Mutating a nanobody against a retroviral aspartyl protease

The starting design was a nanobody of 120 residues that had no settled way of sitting on its target, a retroviral aspartyl protease from a Chloroflexota bacterium.

The target sequence, possibly a single domain, was: MGTFNVTVEVAAGPDGPFEAMEALVDTGATFSLVPASILRRLGIEPTHRRRFMIADGSSVERDAGWGMFRIDGLESPSLVIFGDEGAWPLLGAFTLEAFGLGVDPVQQELIPVDGYLVGIRMDNGS

The nanobody began as: DVQLVESGGGLVQPGGSLRLSCAASGFTFDTSIMGWFRQAPGKEREFIGSIMWDSKSTFYAVSEKGRFTISRDNSKNTLYLQMNSLRPEDTAVYYCAASSYYDFDGYSYWGQGTLVTVSS

Computed backbone of the complex, before any changes:
């Protein structure tokens, strides 16, 4: 389980101000998560709620909103989950995809990846 | 069973320092996120900070202004809180907490707390 921290910056919009934080890269998490107190301090307001299954089989709902993320000088809006106070910030799959980033688990770093513009078509010329 | 036992609380004068300890057992300490919280009389429990299992990555509440330092020793299953420049407002019961994993439940295990009183 080669998880690692990266520095990310978060703001309410492209004009900032941005706040830097260490986020745990977790490709098993669908969405990025930041403690609610930080998001509200930045002026990010929740826009909807999302439901998640937790380890004991029960579910939980959390507020979700939109933040501007900055990673290595690149910026993109991303969905972010309002976490409990004291939760460690997470960098999840949604944000990584928005940046076109993947994980090198051996070197424990983010790497550029390409996506598909259109799906792969199977040509059956039998 | 999981146990978290805080120690090192007591009476200290304003401007003083105190080091709290938390002895942990019954779970895999060296793969857990560990945190410190406090609760003053009549107030809600408040997050102080946390430390990742790498013993280096830390995350602090902004209100602490660098007066508190969290550390851990994974070989002794022990979490520490060094508190400097203490103020009467720091008077509270201080709690050690552990997260068994990262999600929205936050911290699953809690100690009984240790009282810190800052008074002249």
């Amino acid at each position: 389980m080669g998880t690692f921290n990266v520095t990310v910056e978060v703001a309410a919009g492209p004009d900032g101000p941005f706040e830097a934080m260490e986020a745990l890269v977790d490709t098993g998490a669908t969405f990025s998560l930041v403690p609610a107190s930080i998001l509200r301090r930045l002026g990010i307001e929740p826009t909807h709620r999302r439901r998640f299954m937790i380890a004991d089989g029960s579910s939980v709902e959390r507020d979700a909103g939109w933040g501007m993320f900055r990673i290595d000088g690149l910026e993109s809006p991303s969905l972010v989950i309002f976490g409990d106070e004291g939760a460690w910030p997470l960098l999840g799959a949604f944000t990584l995809e928005a940046f076109g980033l993947g994980v090198d688990p051996v070197q424990q770093e983010l790497i550029p990846v390409d996506g598909y513009l259109v799906g792969i078509r199977m040509d059956n010329g039998s | 069973d999981v146990q978290l036992v805080e120690s090192g609380g007591g009476l200290v004068q304003p401007g003083g320092s105190l080091r709290l300890s938390c002895a942990a057992s019954g779970f895999t300490f060296d793969t857990s996120i560990m945190g410190w919280f406090r609760q003053a009389p009549g107030k809600e429990r408040e997050f102080i900070g946390s430390i990742m299992w790498d013993s280096k990555s830390t995350f602090y509440a902004v209100s602490e202004k660098g007066r508190f330092t969290i550390s851990r020793d994974n070989s002794k299953n022990t979490l520490y809180l060094q508190m400097n420049s203490l103020r009467p407002e720091d008077t509270a019961v201080y709690y050690c907490a552990a997260s068994s994993y990262y999600d929205f439940d936050g911290y699953s295990y809690w100690g009984q707390g240790t009282l810190v009183t800052v008074s002249s």

Every structure and outcome here came from computation, and none was measured in an experiment. Each round mutated the best design so far, which I'll call the baseline. Residues are numbered sequentially along each chain, without an antibody numbering scheme.

1. We begin in the binder's CDR2, with Ser50→Phe. Without a settled pose, the serine had no assignable contacts. With this mutation, predicted affinity decreased. The variant could not be placed reliably either, so contacts offered no explanation, and the serine stayed.

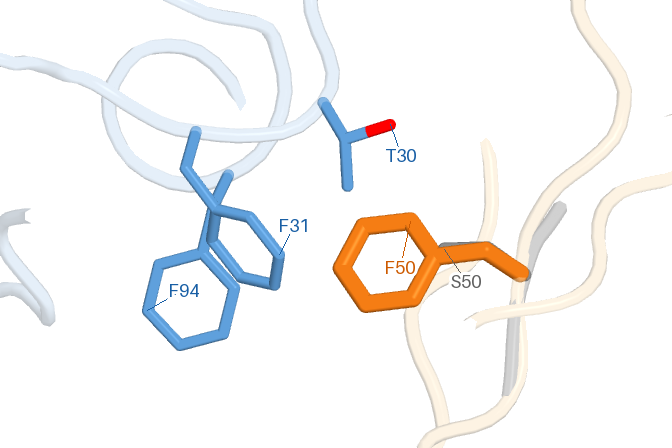
Ser50→Phe near target Thr30, Phe31 and Phe94, with the old binder laid onto the new pose, the old side chain gray, the new one orange and target residues blue. In every panel, a dashed line is a polar contact in that particular model; some don't hold up in repeat predictions, and the text doesn't count them.

2. Trp53→Val in CDR2 came with Asp103→Arg in CDR3, and neither old residue had known partners. Carrying both, the binder formed a weaker predicted interaction than the baseline did. Its position remained uncertain, and the loss could have come from either mutation.

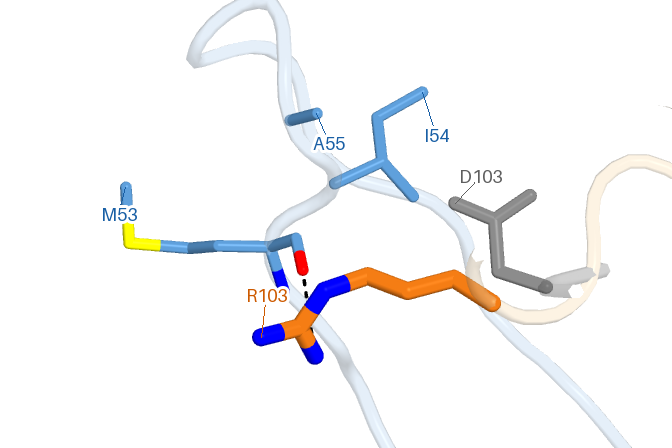
Asp103→Arg beside target Met53, Ile54 and Ala55.

3. Phe104→Asp exchanged a CDR3 ring, its contacts unknown, for a small acid. Afterward the binder showed about the same computed affinity as the baseline. No dependable pose emerged, and the mutation was not kept.

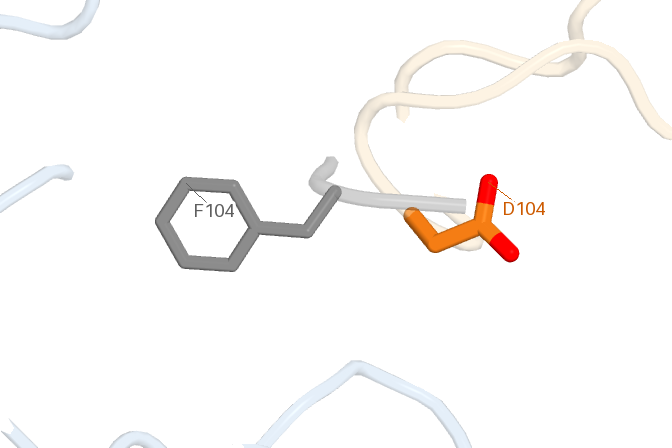
Phe104→Asp, with the old binder laid onto the new pose and no target residue close enough to draw.

4. Phe104→Asn replaced the same ring with a neutral amide. The outcome was a predicted loss of binding. With the pose still unresolved, I can't tell you why the amide and the acid fared differently.

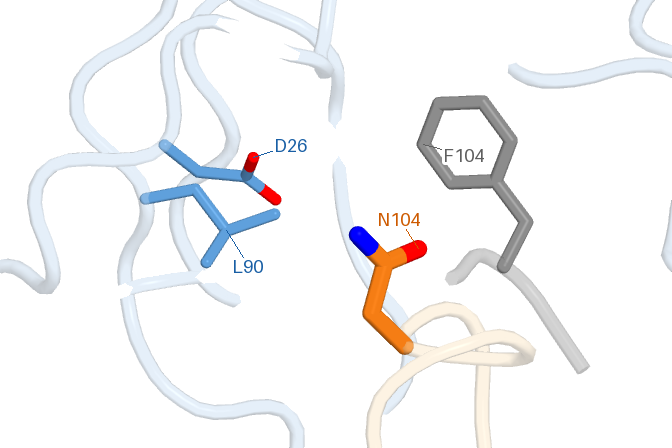
Phe104→Asn, overlaid in the new pose near target Asp26 and Leu90.

5. Ser57→Thr in CDR2 was paired with Tyr107→Arg in CDR3, again at positions without assignable contacts. With these present, the binder's modelled hold loosened. It still found no definite site, and the starting design remained the baseline.

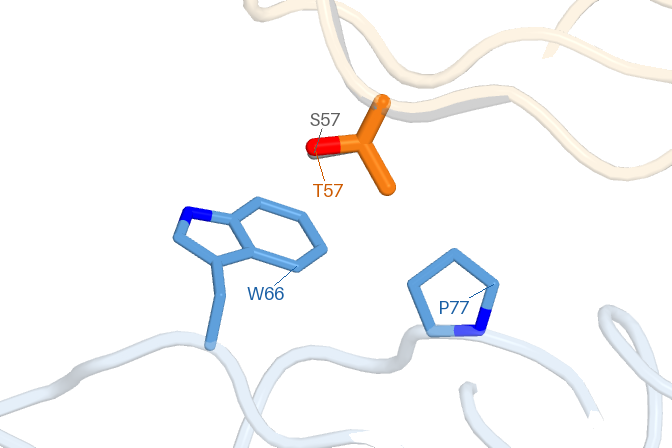
Ser57→Thr, overlaid in the new pose near target Trp66 and Pro77.

6. Met52→Phe and Phe59→Tyr changed two CDR2 residues whose partners were unknown. Once they were made, binding was predicted to be better, and this became the baseline. Now there was a pose to read: binder Phe52 lay against target Asn5, Leu24 and Trp88, and binder Tyr59 against target Pro35 and Ile38. A rigid ring may have suited that largely hydrophobic patch around Trp88 better than a flexible methionine, though neither mutation was tested alone.

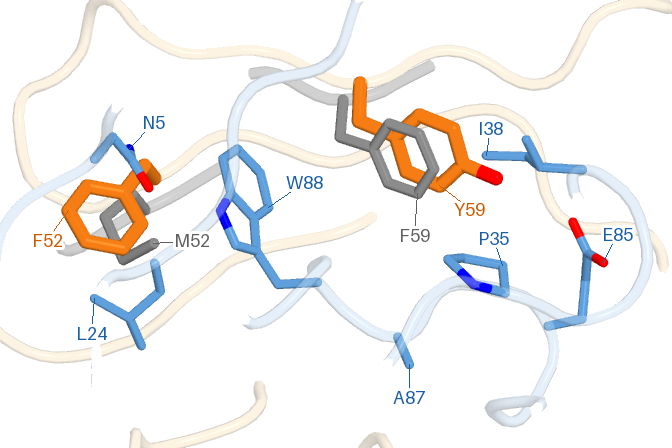
Met52→Phe and Phe59→Tyr among target Asn5, Leu24, Pro35, Ile38 and Trp88.

7. In CDR3 came Tyr101→Leu and Asp105→Arg. The tyrosine had rested on target Leu24, while the aspartate formed a salt bridge with target Arg62, close to the like charge of Asp84. With this pair, predicted affinity stayed put, and so did the baseline. Leu101 made no lasting contact, but Arg105 met target Ile54 and paired with Asp56. Binder Phe52, Trp53 and Phe104 also picked up target Phe4, Thr3 and Val60, respectively. Gains and losses perhaps cancelled.

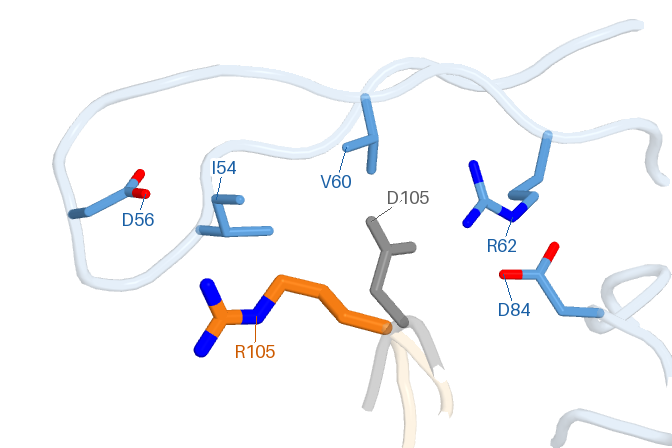
Asp105→Arg among target Ile54, Asp56, Val60, Arg62 and Asp84.

8. Phe52→Asn changed the residue facing target Asn5, Leu24 and Trp88, and Tyr59→Phe the one facing Pro35 and Ile38. Carrying these, the binder had a far weaker computed interaction than the baseline, and its defined pose disappeared. I suspect a small amide could not cover the hydrophobic patch, although the missing hydroxyl at 59 may also have mattered.

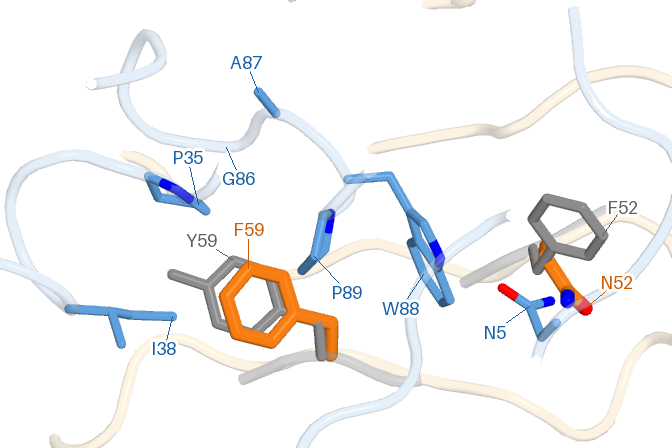
Phe52→Asn and Tyr59→Phe near target Asn5, Pro35, Ile38 and Trp88.

9. Tyr101→Leu and Tyr102→Leu replaced one ring that leaned on target Leu24 and another that grazed Ala55. After these mutations, predicted affinity was on a par with the baseline, which stood. This time Leu101 reached target Thr3 and Leu24, while Leu102 still only brushed Ala55. Binder Phe104 gained target Ile54 and Val60, and binder Asp105 gained target Leu33. Apparently neither tyrosine was essential, and added contacts did not guarantee a gain.

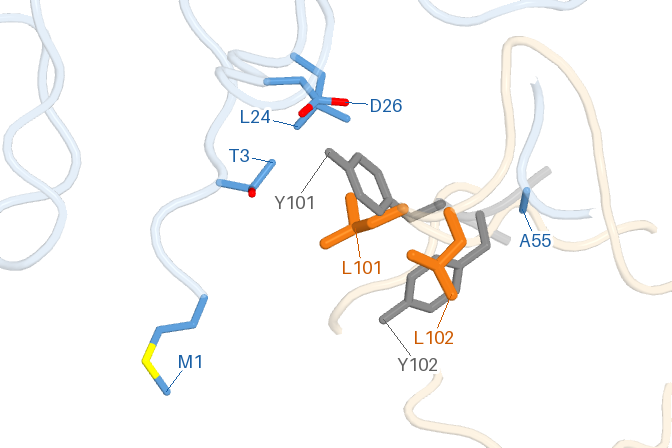
Tyr101→Leu and Tyr102→Leu near target Thr3, Leu24 and Ala55.

10. Ile33→Ala shortened a CDR1 residue lying against target Trp88, and Tyr101→Arg put a charge where the ring had met target Leu24. The outcome was a large loss of predicted binding, with no reliable pose. Since the tyrosine had proved replaceable, uncovering Trp88 was a plausible cause, but the arginine could not be cleared.

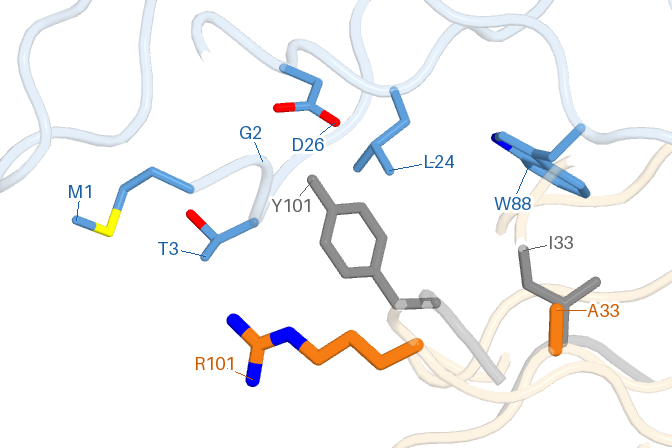
Ile33→Ala and Tyr101→Arg near target Thr3, Leu24, Asp26 and Trp88.

11. Next came Phe52→Asp and Tyr107→Phe. Binder Phe52 had covered target Asn5, Leu24 and Trp88, while Tyr107 lay on target Gly86 and hydrogen-bonded to its backbone. With both present, the modelled hold loosened sharply, and the binder could no longer be placed. Burying an acid against hydrophobic side chains is costly, and phenylalanine has no hydroxyl for that bond, so either could have been responsible.

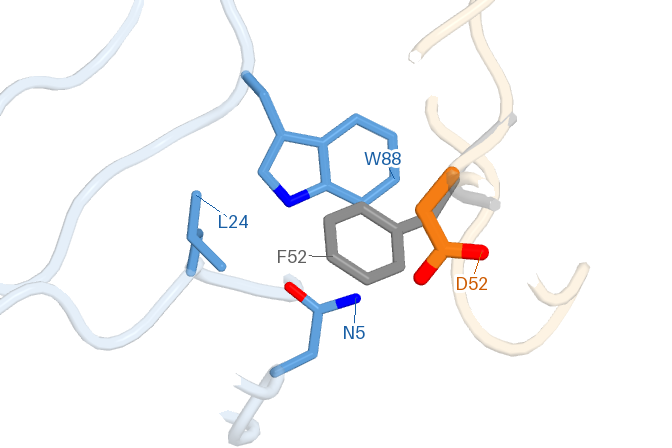
Phe52→Asp, laid onto the earlier pose beside target Asn5, Leu24 and Trp88.

12. Tyr101→Lys and Asp105→Trp replaced the ring on target Leu24 and the acid near target Arg62 and Asp84. Once these were made, binding was expected to be better, and both entered the baseline. Lys101 had no steady partner, but Trp105 spread across target Leu33, Ile54, Val60 and Arg62, and binder Phe104 took up target Leu24. Covering that hydrophobic surface probably outweighed the lost salt bridge, though the tryptophan's share was not isolated.

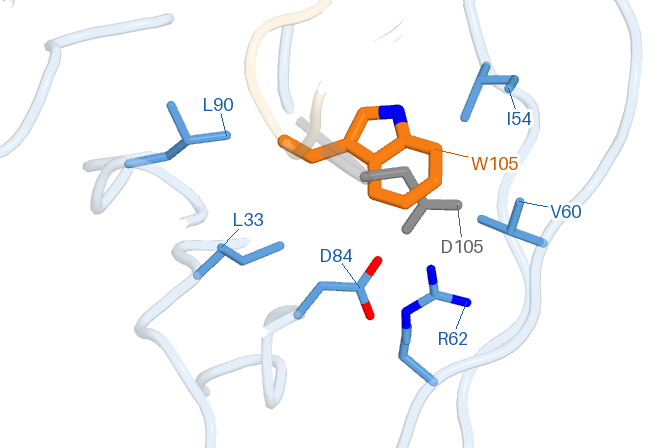
Asp105→Trp, overlaid in the new pose among target Leu33, Ile54, Val60 and Arg62.

13. Ile33→Asn and Ser57→Leu altered two binder residues touching target Trp88; the serine also hydrogen-bonded to target Asn5. With this pair, predicted affinity decreased steeply, and the pose became uncertain. Added polarity at 33, or extra bulk and a missing hydroxyl at 57, could have spoiled the fit around the tryptophan.

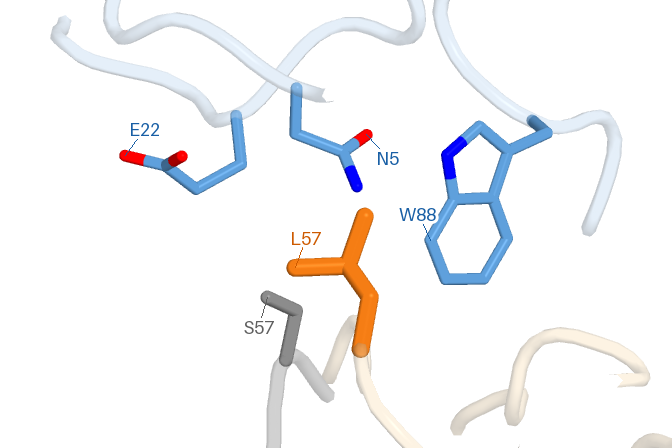
Ser57→Leu beside target Asn5, Glu22 and Trp88.

14. Phe104→Tyr added a hydroxyl to the ring resting on target Leu24. Carrying it, the binder formed a stronger predicted interaction and became the baseline. Tyr104 kept the same partner, while binder Tyr102 eased away from target Ala55. Here one mutation earned the credit, yet the contacts did not explain the gain.

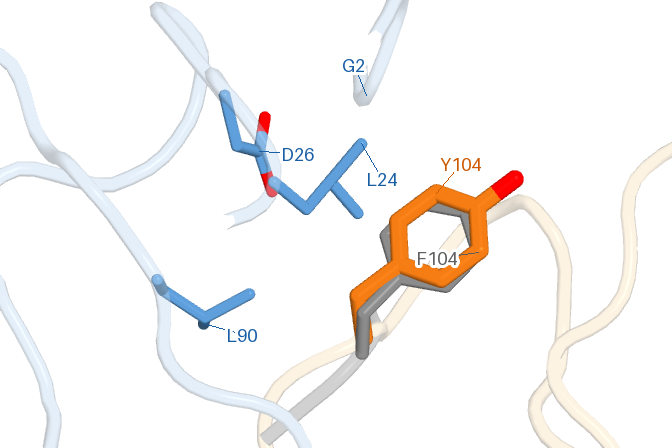
Phe104→Tyr among target Gly2, Leu24, Asp26 and Leu90.

15. Ser57→Met enlarged a residue against target Trp88, and Tyr104→Val shrank the one against Leu24. Afterward the binder showed a large loss in computed affinity. Met57 reached target Asn5, Glu22 and Trp88, but Val104 only skimmed Leu24 and Leu90. Binder Asp103 lost its hydrogen bond to the target's Ala55 backbone, and binder Trp105 lost target Val60 and Arg62. The ring at 104 may have braced its CDR3 neighbours, although the methionine could also have shifted the binder.

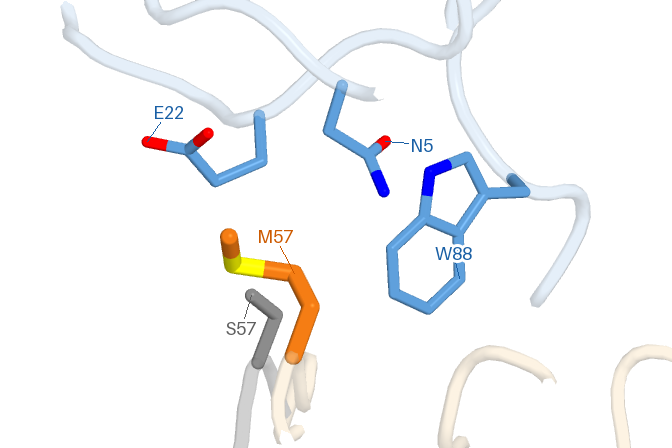
Ser57→Met beside target Asn5, Glu22 and Trp88.

16. Ser50→Arg came with Tyr107→His. The serine had nestled against target Trp88, and the tyrosine had held target Gly86 through packing and a backbone hydrogen bond. The outcome was a heavy loss of predicted binding, leaving no trustworthy pose. Arginine may have been too large for the space, and histidine too short to reach the backbone.

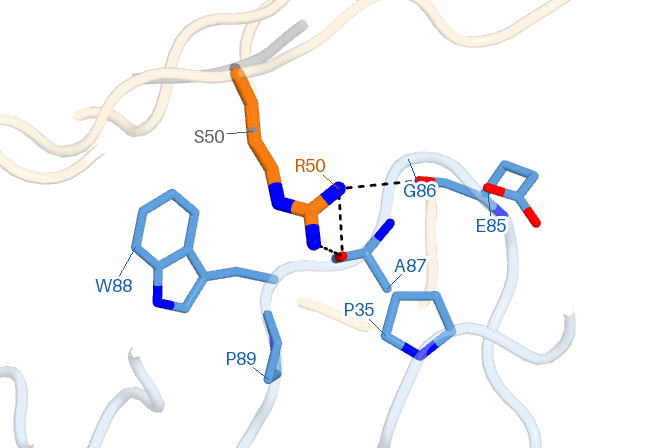
Ser50→Arg near target Glu85, Gly86, Ala87 and Trp88.

17. Ile51→Leu changed a residue that scarcely met target Trp88, and Phe52→Tyr the ring on Asn5, Leu24 and Trp88. Once these were made, binding was predicted to be far poorer. Both new residues kept the same partners, so the contacts gave no explanation. Perhaps the hydroxyl was buried without a partner, or the leucine altered the shape of CDR2.

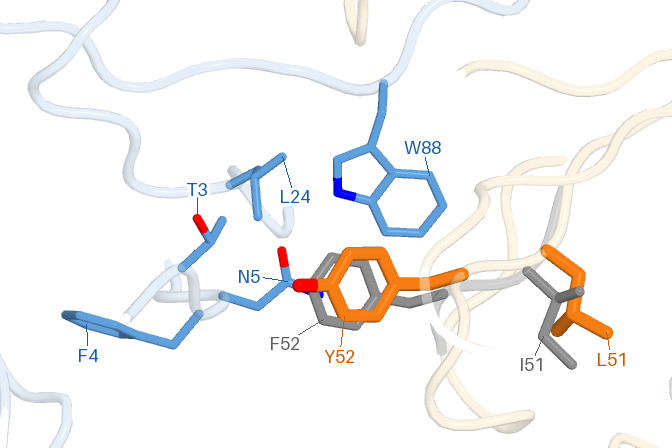
Ile51→Leu and Phe52→Tyr near target Phe4, Asn5, Leu24 and Trp88.

18. Lys101→Gln replaced a residue with no steady partner, and Tyr102→Gly one that just brushed target Ala55. With this pair, predicted affinity increased, and both were kept. Gln101 grazed target Met1, and Gly102 stayed at the edge of Ala55. Binder Tyr104 gained target Leu90, while binder Trp105 gave up target Arg62. The benefit may have been indirect, with less charge or a more flexible backbone letting CDR3 settle.

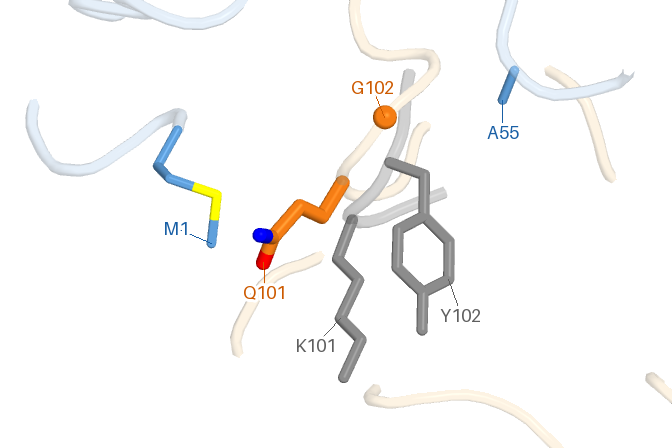
Lys101→Gln and Tyr102→Gly near target Met1 and Ala55.

That last round gave the best design overall, with a confidently modelled interface and far better predicted binding than the start. It carried Met52→Phe, Phe59→Tyr, Tyr101→Gln, Tyr102→Gly, Phe104→Tyr and Asp105→Trp.

Its sequence was: DVQLVESGGGLVQPGGSLRLSCAASGFTFDTSIMGWFRQAPGKEREFIGSIFWDSKSTYYAVSEKGRFTISRDNSKNTLYLQMNSLRPEDTAVYYCAASSQGDYWGYSYWGQGTLVTVSS

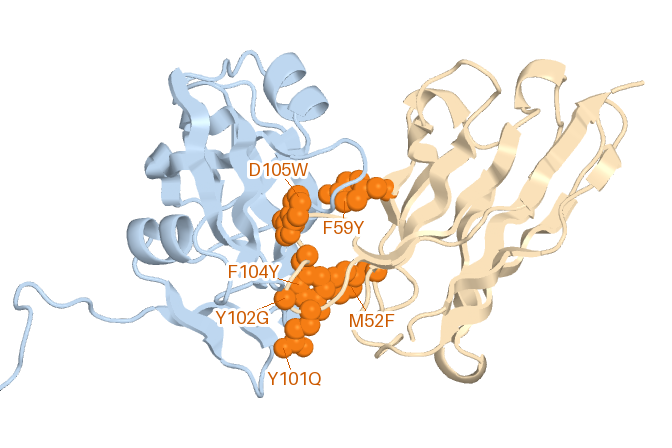
The whole final complex, with the target pale blue, the binder pale orange and side chains that differ from the start as orange spheres.

So what did this target want from a binder? The predictions favored a close fit around its Trp88, supplied by hydrophobic Ile33, small serines at 50 and 57, and Phe52. That phenylalanine also covered target Phe4, Asn5 and Leu24, with binder Trp53 joining it on Leu24. Binder Tyr59, which arrived with it, was not among the final contacts.

In CDR3, they favored large aromatics on hydrophobic surface: Tyr104 on target Leu24 and Leu90, and Trp105 on the target's own Phe52, Ile54 and Val60. Binder Asp103 and Tyr107 supplied hydrogen bonds to the target backbone at Ala55 and Gly86, and framework Phe47 rested on target Glu85 and Gly86. Binder positions 101 and 102 needed no rings.

The predictions disfavored designs with polar replacements at binder position 52, a small or polar residue at 33, bulk at 50 or 57, valine at 104, or the loss of tyrosine at 107. Most of those warnings came from paired mutations, so individual blame remained an inference. Around target Trp88, where even a conservative pair was costly, the predictions favored leaving the established fit alone.